Minibinder designs against a DUF4325 domain-containing protein

The target is a DUF4325 domain-containing protein from Candidatus Acetothermia bacterium.

Target sequence: MNERTFRISQFGVRLGTRLEGRAAREELLAALASIPEPGRLIVSLDGVEVLSGSFADETIALSCARLATGEHGDRYLVVRSPTLEIAEDLSHKLERRHLAMLCHAGERLEVLGQLPSPMRETLDLVNKLRETTAKELSQLLGIRHNACLHRVGRLAELRLIRREETGSAGPYRAYRLSSIV

Starting binder: HMTDGERQQEIRDQKRLLERLMPLLAEDRRAGNRRAARNLKEMMRRILALLAQFGSNDVRAPTERFMAQ

The two are predicted to dock like this:
Amino acid sequence: MNERTFRISQFGVRLGTRLEGRAAREELLAALASIPEPGRLIVSLDGVEVLSGSFADETIALSCARLATGEHGDRYLVVRSPTLEIAEDLSHKLERRHLAMLCHAGERLEVLGQLPSPMRETLDLVNKLRETTAKELSQLLGIRHNACLHRVGRLAELRLIRREETGSAGPYRAYRLSSIV
Amino acid sequence: HMTDGERQQEIRDQKRLLERLMPLLAEDRRAGNRRAARNLKEMMRRILALLAQFGSNDVRAPTERFMAQ
């Protein structure tokens, strides 16, 4: 996967206003679009002391919302933060928008926003396996195939996993599923 | 309705999946992540049960020894 890093600290160490956030969003989306598919932009909070909810919402959460429409093709956003505390207000803004993002918080992989337990369990397994199929996931999770397809469909819509159609498996389309992290 | 060839392919696929899980279990053990390790063992037991349904039991004993470490 092609990758670039976008440093939020280029806009300051204490980031507070929606106007600043709107300008930063335009640059973030341009950087994302510049990455060849399949592409991943690492939104880095390194060097940021304070990330206000208003700035985070305008810059990162709205970019995530735009990505979820499918407008940017086979491209993904991942957050990197020194600590989970810095990303806390972003997480609240994502939750309110019914969105979620994967975040490297130090050495840990966290989910910003909110996912129901079954979705989180499925996401964690995809990330652990790196690449898998819906057949393998449903077997490993002990769930029906169609329930698994529903979960992975919702995860792909949220841009938390990469889903590639590979053909048909009886009445279902076959998918290869891969981690974005 | 499953042919012998299809059954053997399923056995091979399940054994490959089992082999992919082994280093992940070792990793969870080293990290002291007991919940994750327990979850992986449960998944590995499901693979062994499926292999048994296809008549393949040759990896059960070594797999169970690995899980018991």

Every structure and outcome here reflects how a predictive model sees the interface, and none is a laboratory measurement.

1. L17M with D28E is predicted to impair binding. In helix 1 of the starting binder, L17 rests against target E136 and L140, while D28 forms a salt bridge with target K128. The new side chains keep the same chemical character but are longer and more flexible, which may loosen the fit. The model cannot place this design reliably.

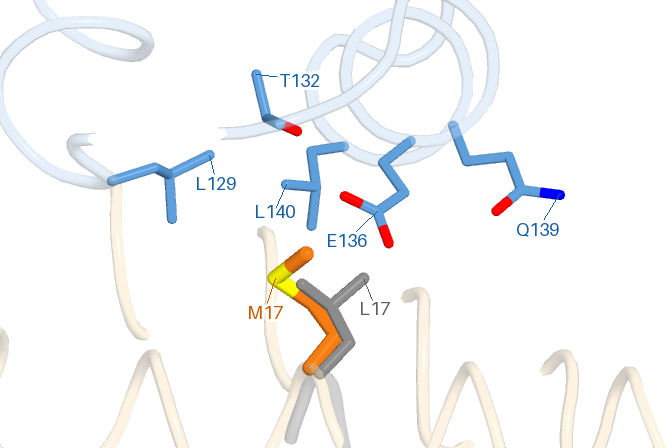
L17M near target E136, Q139 and L140, with the old side chain gray, the new one orange and target residues blue. Dashes in these pictures mark polar contacts in a single prediction; the text follows the consensus of the predictions, so the two can differ.

2. L21W is predicted to be severely damaging. L21, in helix 1, only grazes target L129 and L140, and with tryptophan there no dependable binding mode emerges. Light contact evidently need not mean spare room for a large ring.

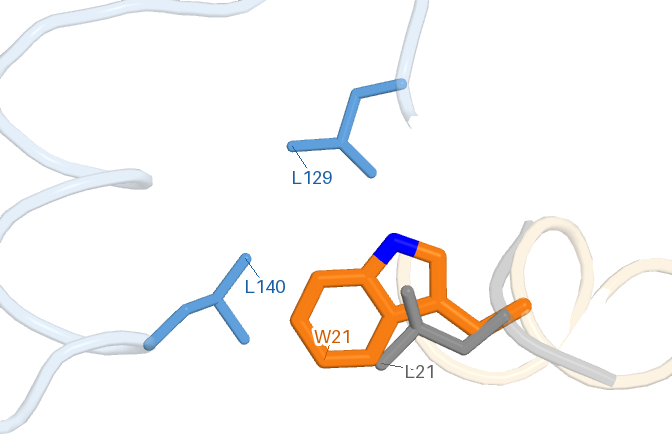
L21W overlaid on the earlier pose, beside target L129 and L140.

3. Together, L24V and L50E are predicted to weaken binding greatly. L24 in helix 1 lies against target K128, and L50 in helix 2 against target Q139. The new placement is uncertain, but valine may fall short of the lysine, and glutamate puts a charge where a nonpolar surface was.

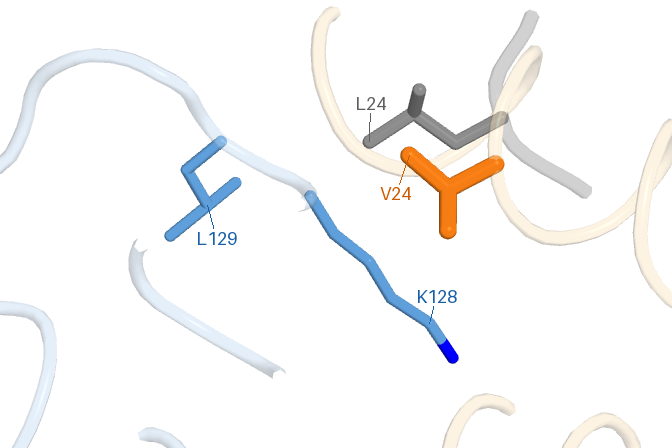
L24V beside target K128 and L129.

4. The pair M43F and L50R is predicted to be damaging. In helix 2, M43 fits against target L125 and L140, and L50 meets target Q139. A rigid ring may fit the two leucines less well than flexible methionine, and arginine adds bulk and charge. With no reliable pose, neither explanation can be singled out.

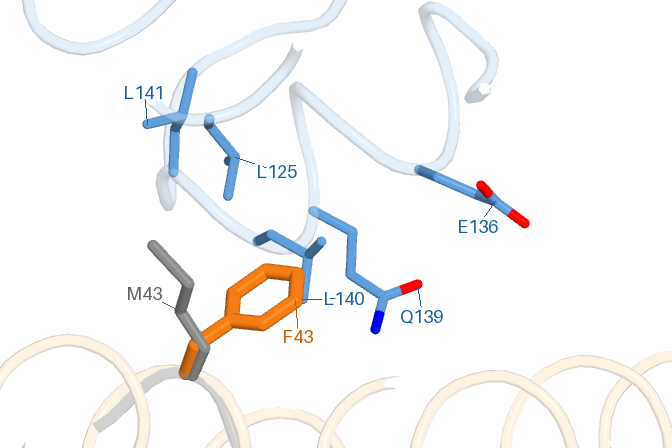
M43F overlaid on the earlier pose, near target L125, L140 and L141.

5. D4E with P23A is predicted to strengthen binding greatly. Neither helix 1 position touches the target consistently, before or after, yet L21 now settles against target L140 and R46 against target G142. Proline disrupts helical hydrogen bonding, and glutamate generally favors helices more than aspartate, so either change could steady helix 1. This design becomes the current lead.

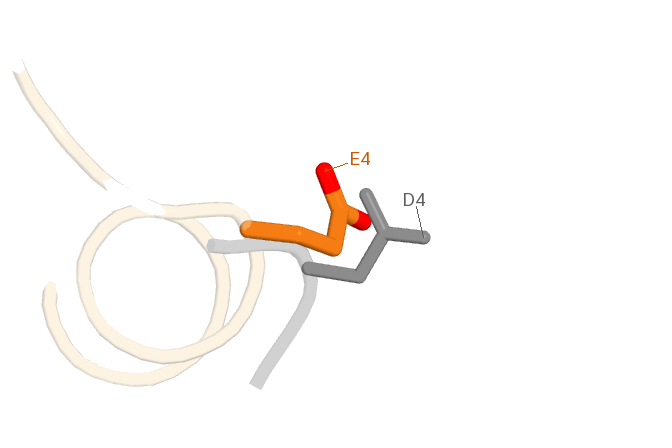
D4E, with no target residue close enough to draw.

6. Combining L21F and A36I is predicted to impair binding sharply. In the current lead, L21 sits against target L140, and A36 in helix 2 just brushes target K128. Both replacements are larger and may crowd the interface, though the model gives no trustworthy arrangement to inspect.

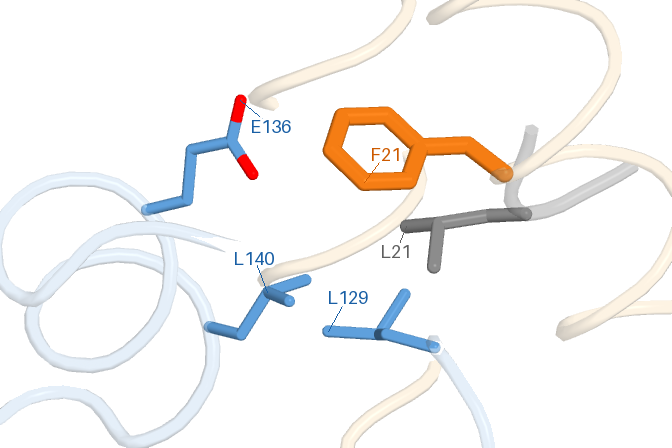
L21F near target L129, E136 and L140.

7. L24F is predicted to be highly damaging. Phenylalanine still lies against target K128, as leucine does, but binder R20 loses its hydrogen bond to the backbone of target E131. The ring may shift helix 1 enough to disturb a polar contact one turn away.

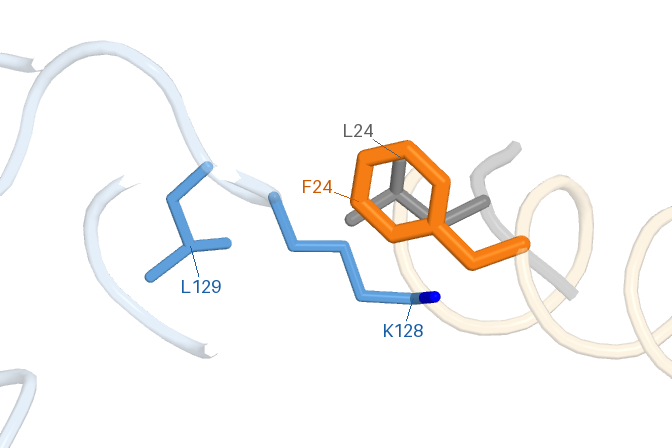
L24F beside target K128 and L129.

8. Q9R is predicted to improve binding. Neither glutamine nor arginine makes a lasting target contact from this helix 1 position, so the contacts do not explain the gain. The change is kept in the current lead.

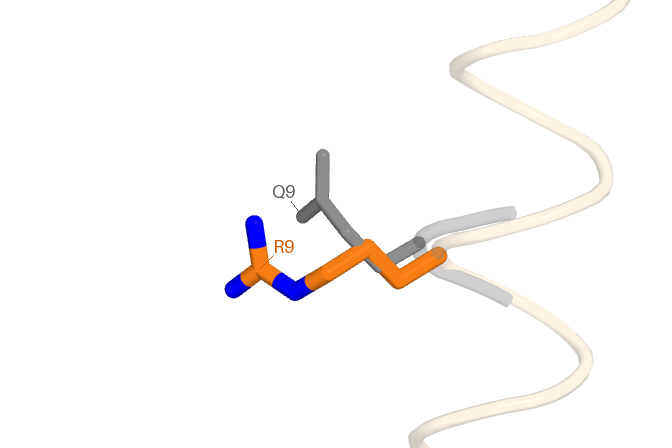
Q9R, with no target residue within drawing range.

9. I47L with A61P is predicted to be advantageous. Position 47 in helix 2 stays against target L140, and position 61 in helix 3 has no stable target contact either way. Binder Q14 loses its hydrogen bond to target Q139, and R46 its contact with target G142, so the contacts offer no clear reason for the gain. Leucine may suit the helix better than isoleucine, but its share is unknown. Both changes join the current lead.

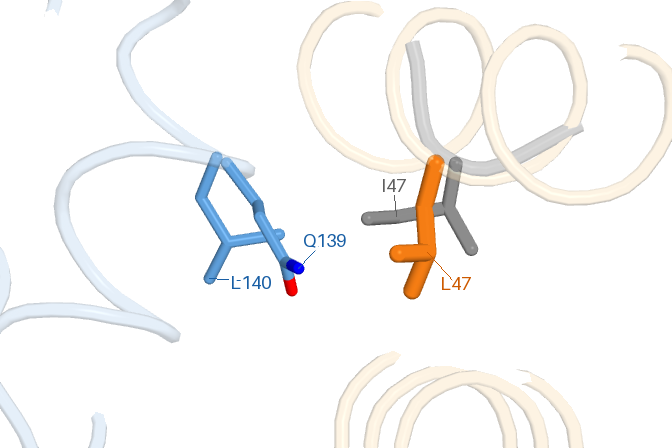
I47L beside target Q139 and L140.

10. R20E with R46I is predicted to weaken binding drastically. R20 in helix 1 hydrogen-bonds to the backbone of target L129 and E131 and forms a salt bridge with target E136. R46 in helix 2 hydrogen-bonds to the backbone of target L140 and leans on target L141. Neither new side chain can donate those bonds, and glutamate would probably repel target E136. No convincing pose results.

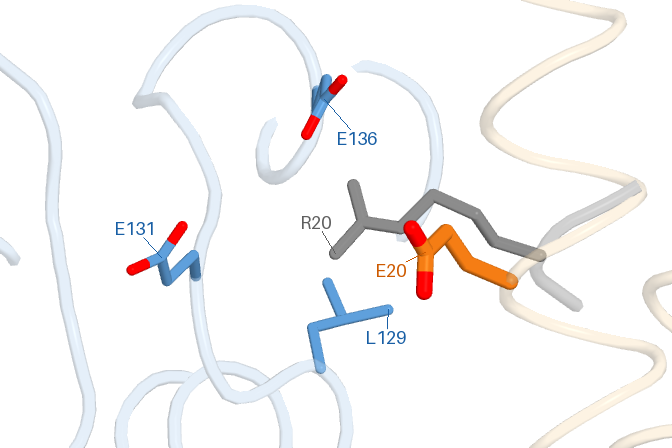
R20E overlaid on the earlier pose, near target L129, E131 and E136.

11. L24I and R46A together are predicted to be very damaging. Isoleucine keeps the contact with target K128 and adds one with target L129, but binder L40 in helix 2 loses its hold on that lysine. Alanine gives up the contacts of R46 with target L140 and L141. These losses appear to outweigh the added packing.

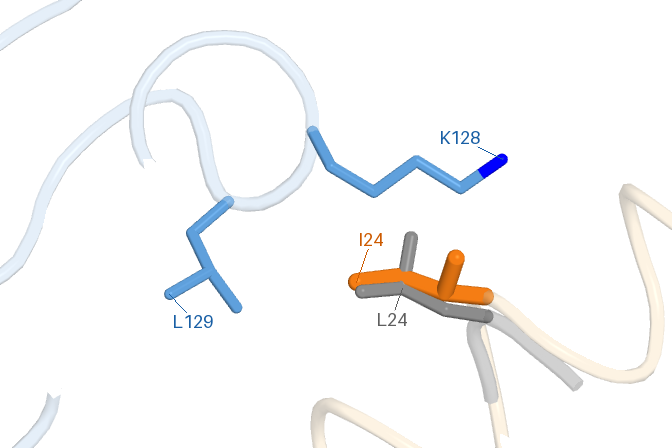
I24, from L24I, beside target K128 and L129.

12. Pairing R20E with M43Q is predicted to impair binding severely. Glutamate again removes the arginine's hydrogen bonds and salt bridge, while glutamine offers a polar amide to target L125 and L140 in place of methionine. Either could explain why the model finds no settled position.

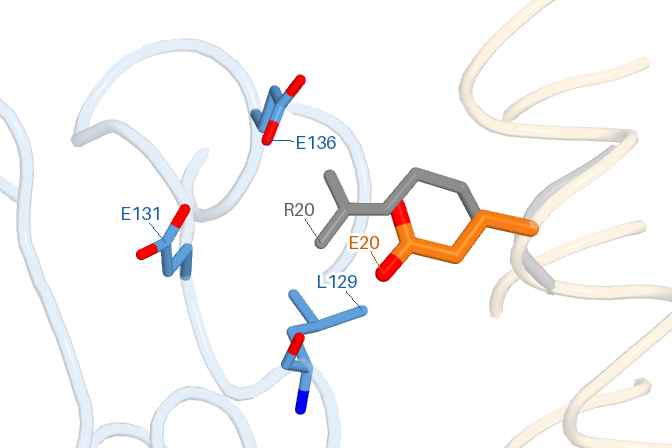
R20E superimposed on the earlier pose, with target L129, E131 and E136.

13. L21A with A36K is predicted to weaken binding greatly. Alanine is probably too short to replace leucine against target L140, and lysine at 36 would bring a positive charge near target K128. The placement is too uncertain to confirm either effect.

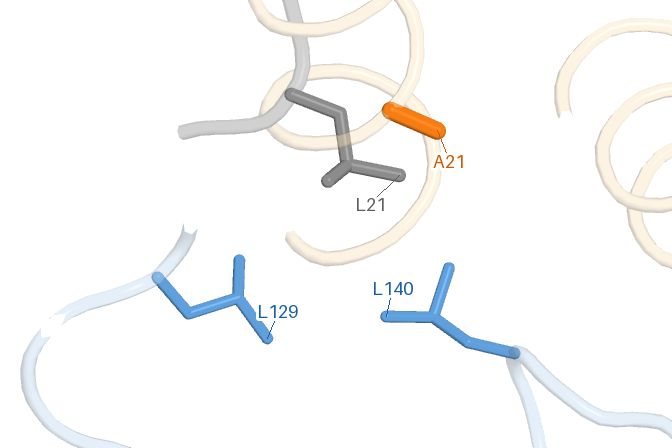
L21A near target L129 and L140.

14. R46F plus L50V is predicted to be highly damaging. Phenylalanine lies against target Q139, giving up the arginine's hydrogen bond to target L140 and contact with target L141, while the shorter valine scarcely reaches target Q139. Binder Q14 regains its hydrogen bond to that glutamine as E10 loses one, and L21 slips off target L140. The weakened grip around target L140 is a plausible cause.

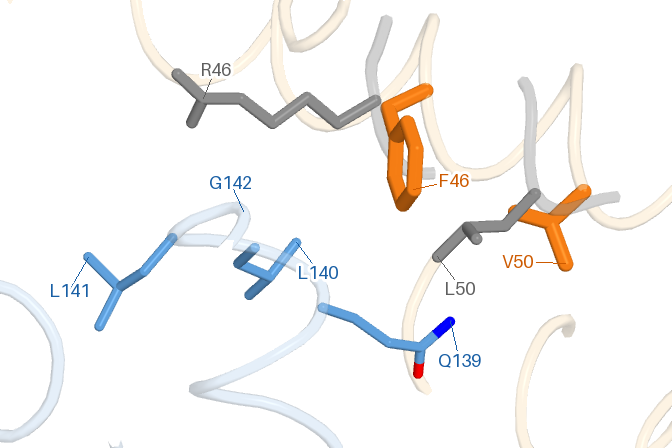
R46F and L50V near target Q139, L140, L141 and G142.

15. E10N with L21E is predicted to impair binding sharply. E10 in helix 1 forms a salt bridge with target K135 and a hydrogen bond with target Q139, and neutral asparagine cannot keep the ionic pairing. Glutamate at 21 would set a charge against nonpolar target L140. The model yields no reliable complex.

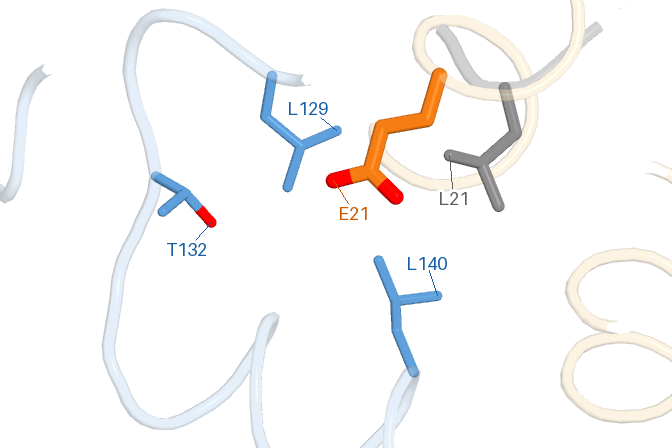
L21E overlaid on the earlier pose, near target L129, T132 and L140.

16. L17Y is predicted to be severely damaging. Where leucine rests against target E136 and L140, tyrosine appears in a different binding mode, hydrogen-bonding to the backbone of target R14 and touching target L15, G16, V50 and S52. The ring may not fit the original site, and its new contacts do not compensate.

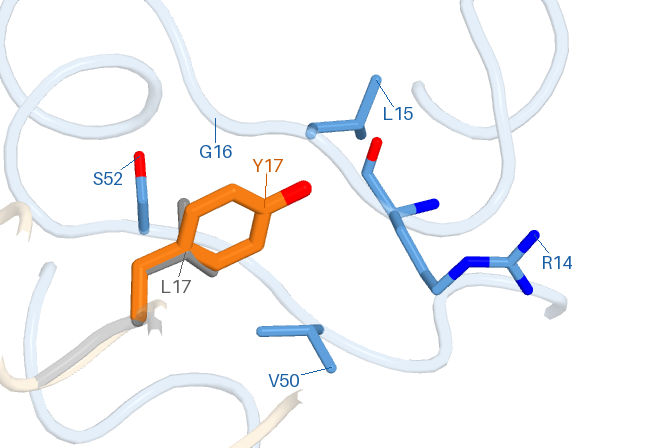
L17Y near target R14, L15, G16, V50 and S52, with the old binder superimposed.

17. The combination of E10K and L17K is predicted to weaken binding greatly. The binder adopts another pose, in which K10 has no consistent partner and K17 only skims target E157. Repulsion from target K135 and the loss of leucine against target L140 could both contribute.

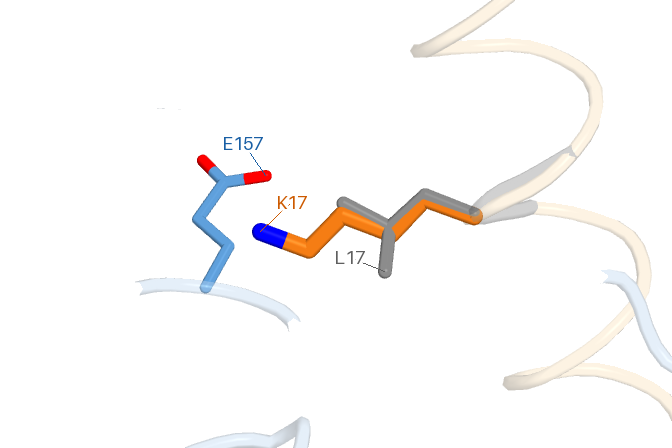
L17K near target E157, with the old binder superimposed.

The best overall is design 9, carrying D4E, Q9R, P23A, I47L and A61P. It is predicted to bind far better than the starting binder, with a confidently modelled interface.

Final binder: HMTEGERQREIRDQKRLLERLMALLAEDRRAGNRRAARNLKEMMRRLLALLAQFGSNDVRPPTERFMAQ

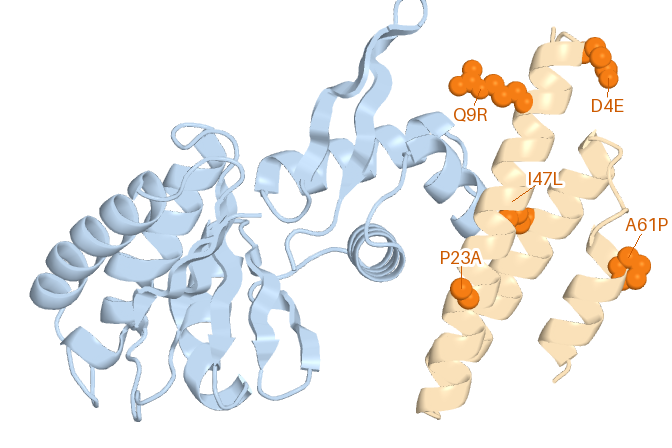
The final complex, with the target pale blue, the binder pale orange and side chains that differ from the start as orange spheres.

The predictions favor a binder whose first two helices surround target L140 with medium-sized nonpolar side chains: L17, L21, M43 and L47, with M43 also reaching target L125. Binder L24 and L40 lie against target K128, and L50 against target Q139. Aromatic rings at 17, 21 or 24 are strongly disfavored, each even as a lone change. Smaller or more polar replacements among these packing residues also fare poorly, though they appear only in paired changes.

Around this core, the predictions favor arginine at binder position 20, for target E136 and the backbone of target L129 and E131, and at 46, for the backbone of target L140. Acidic E10 and D28 complement target K135 and K128. Every design replacing one of these four does worse, although each also carries a second change. The predicted gains come from designs that leave these residues and the nonpolar character of the core intact, mostly altering positions outside the interface, including a proline within helix 1.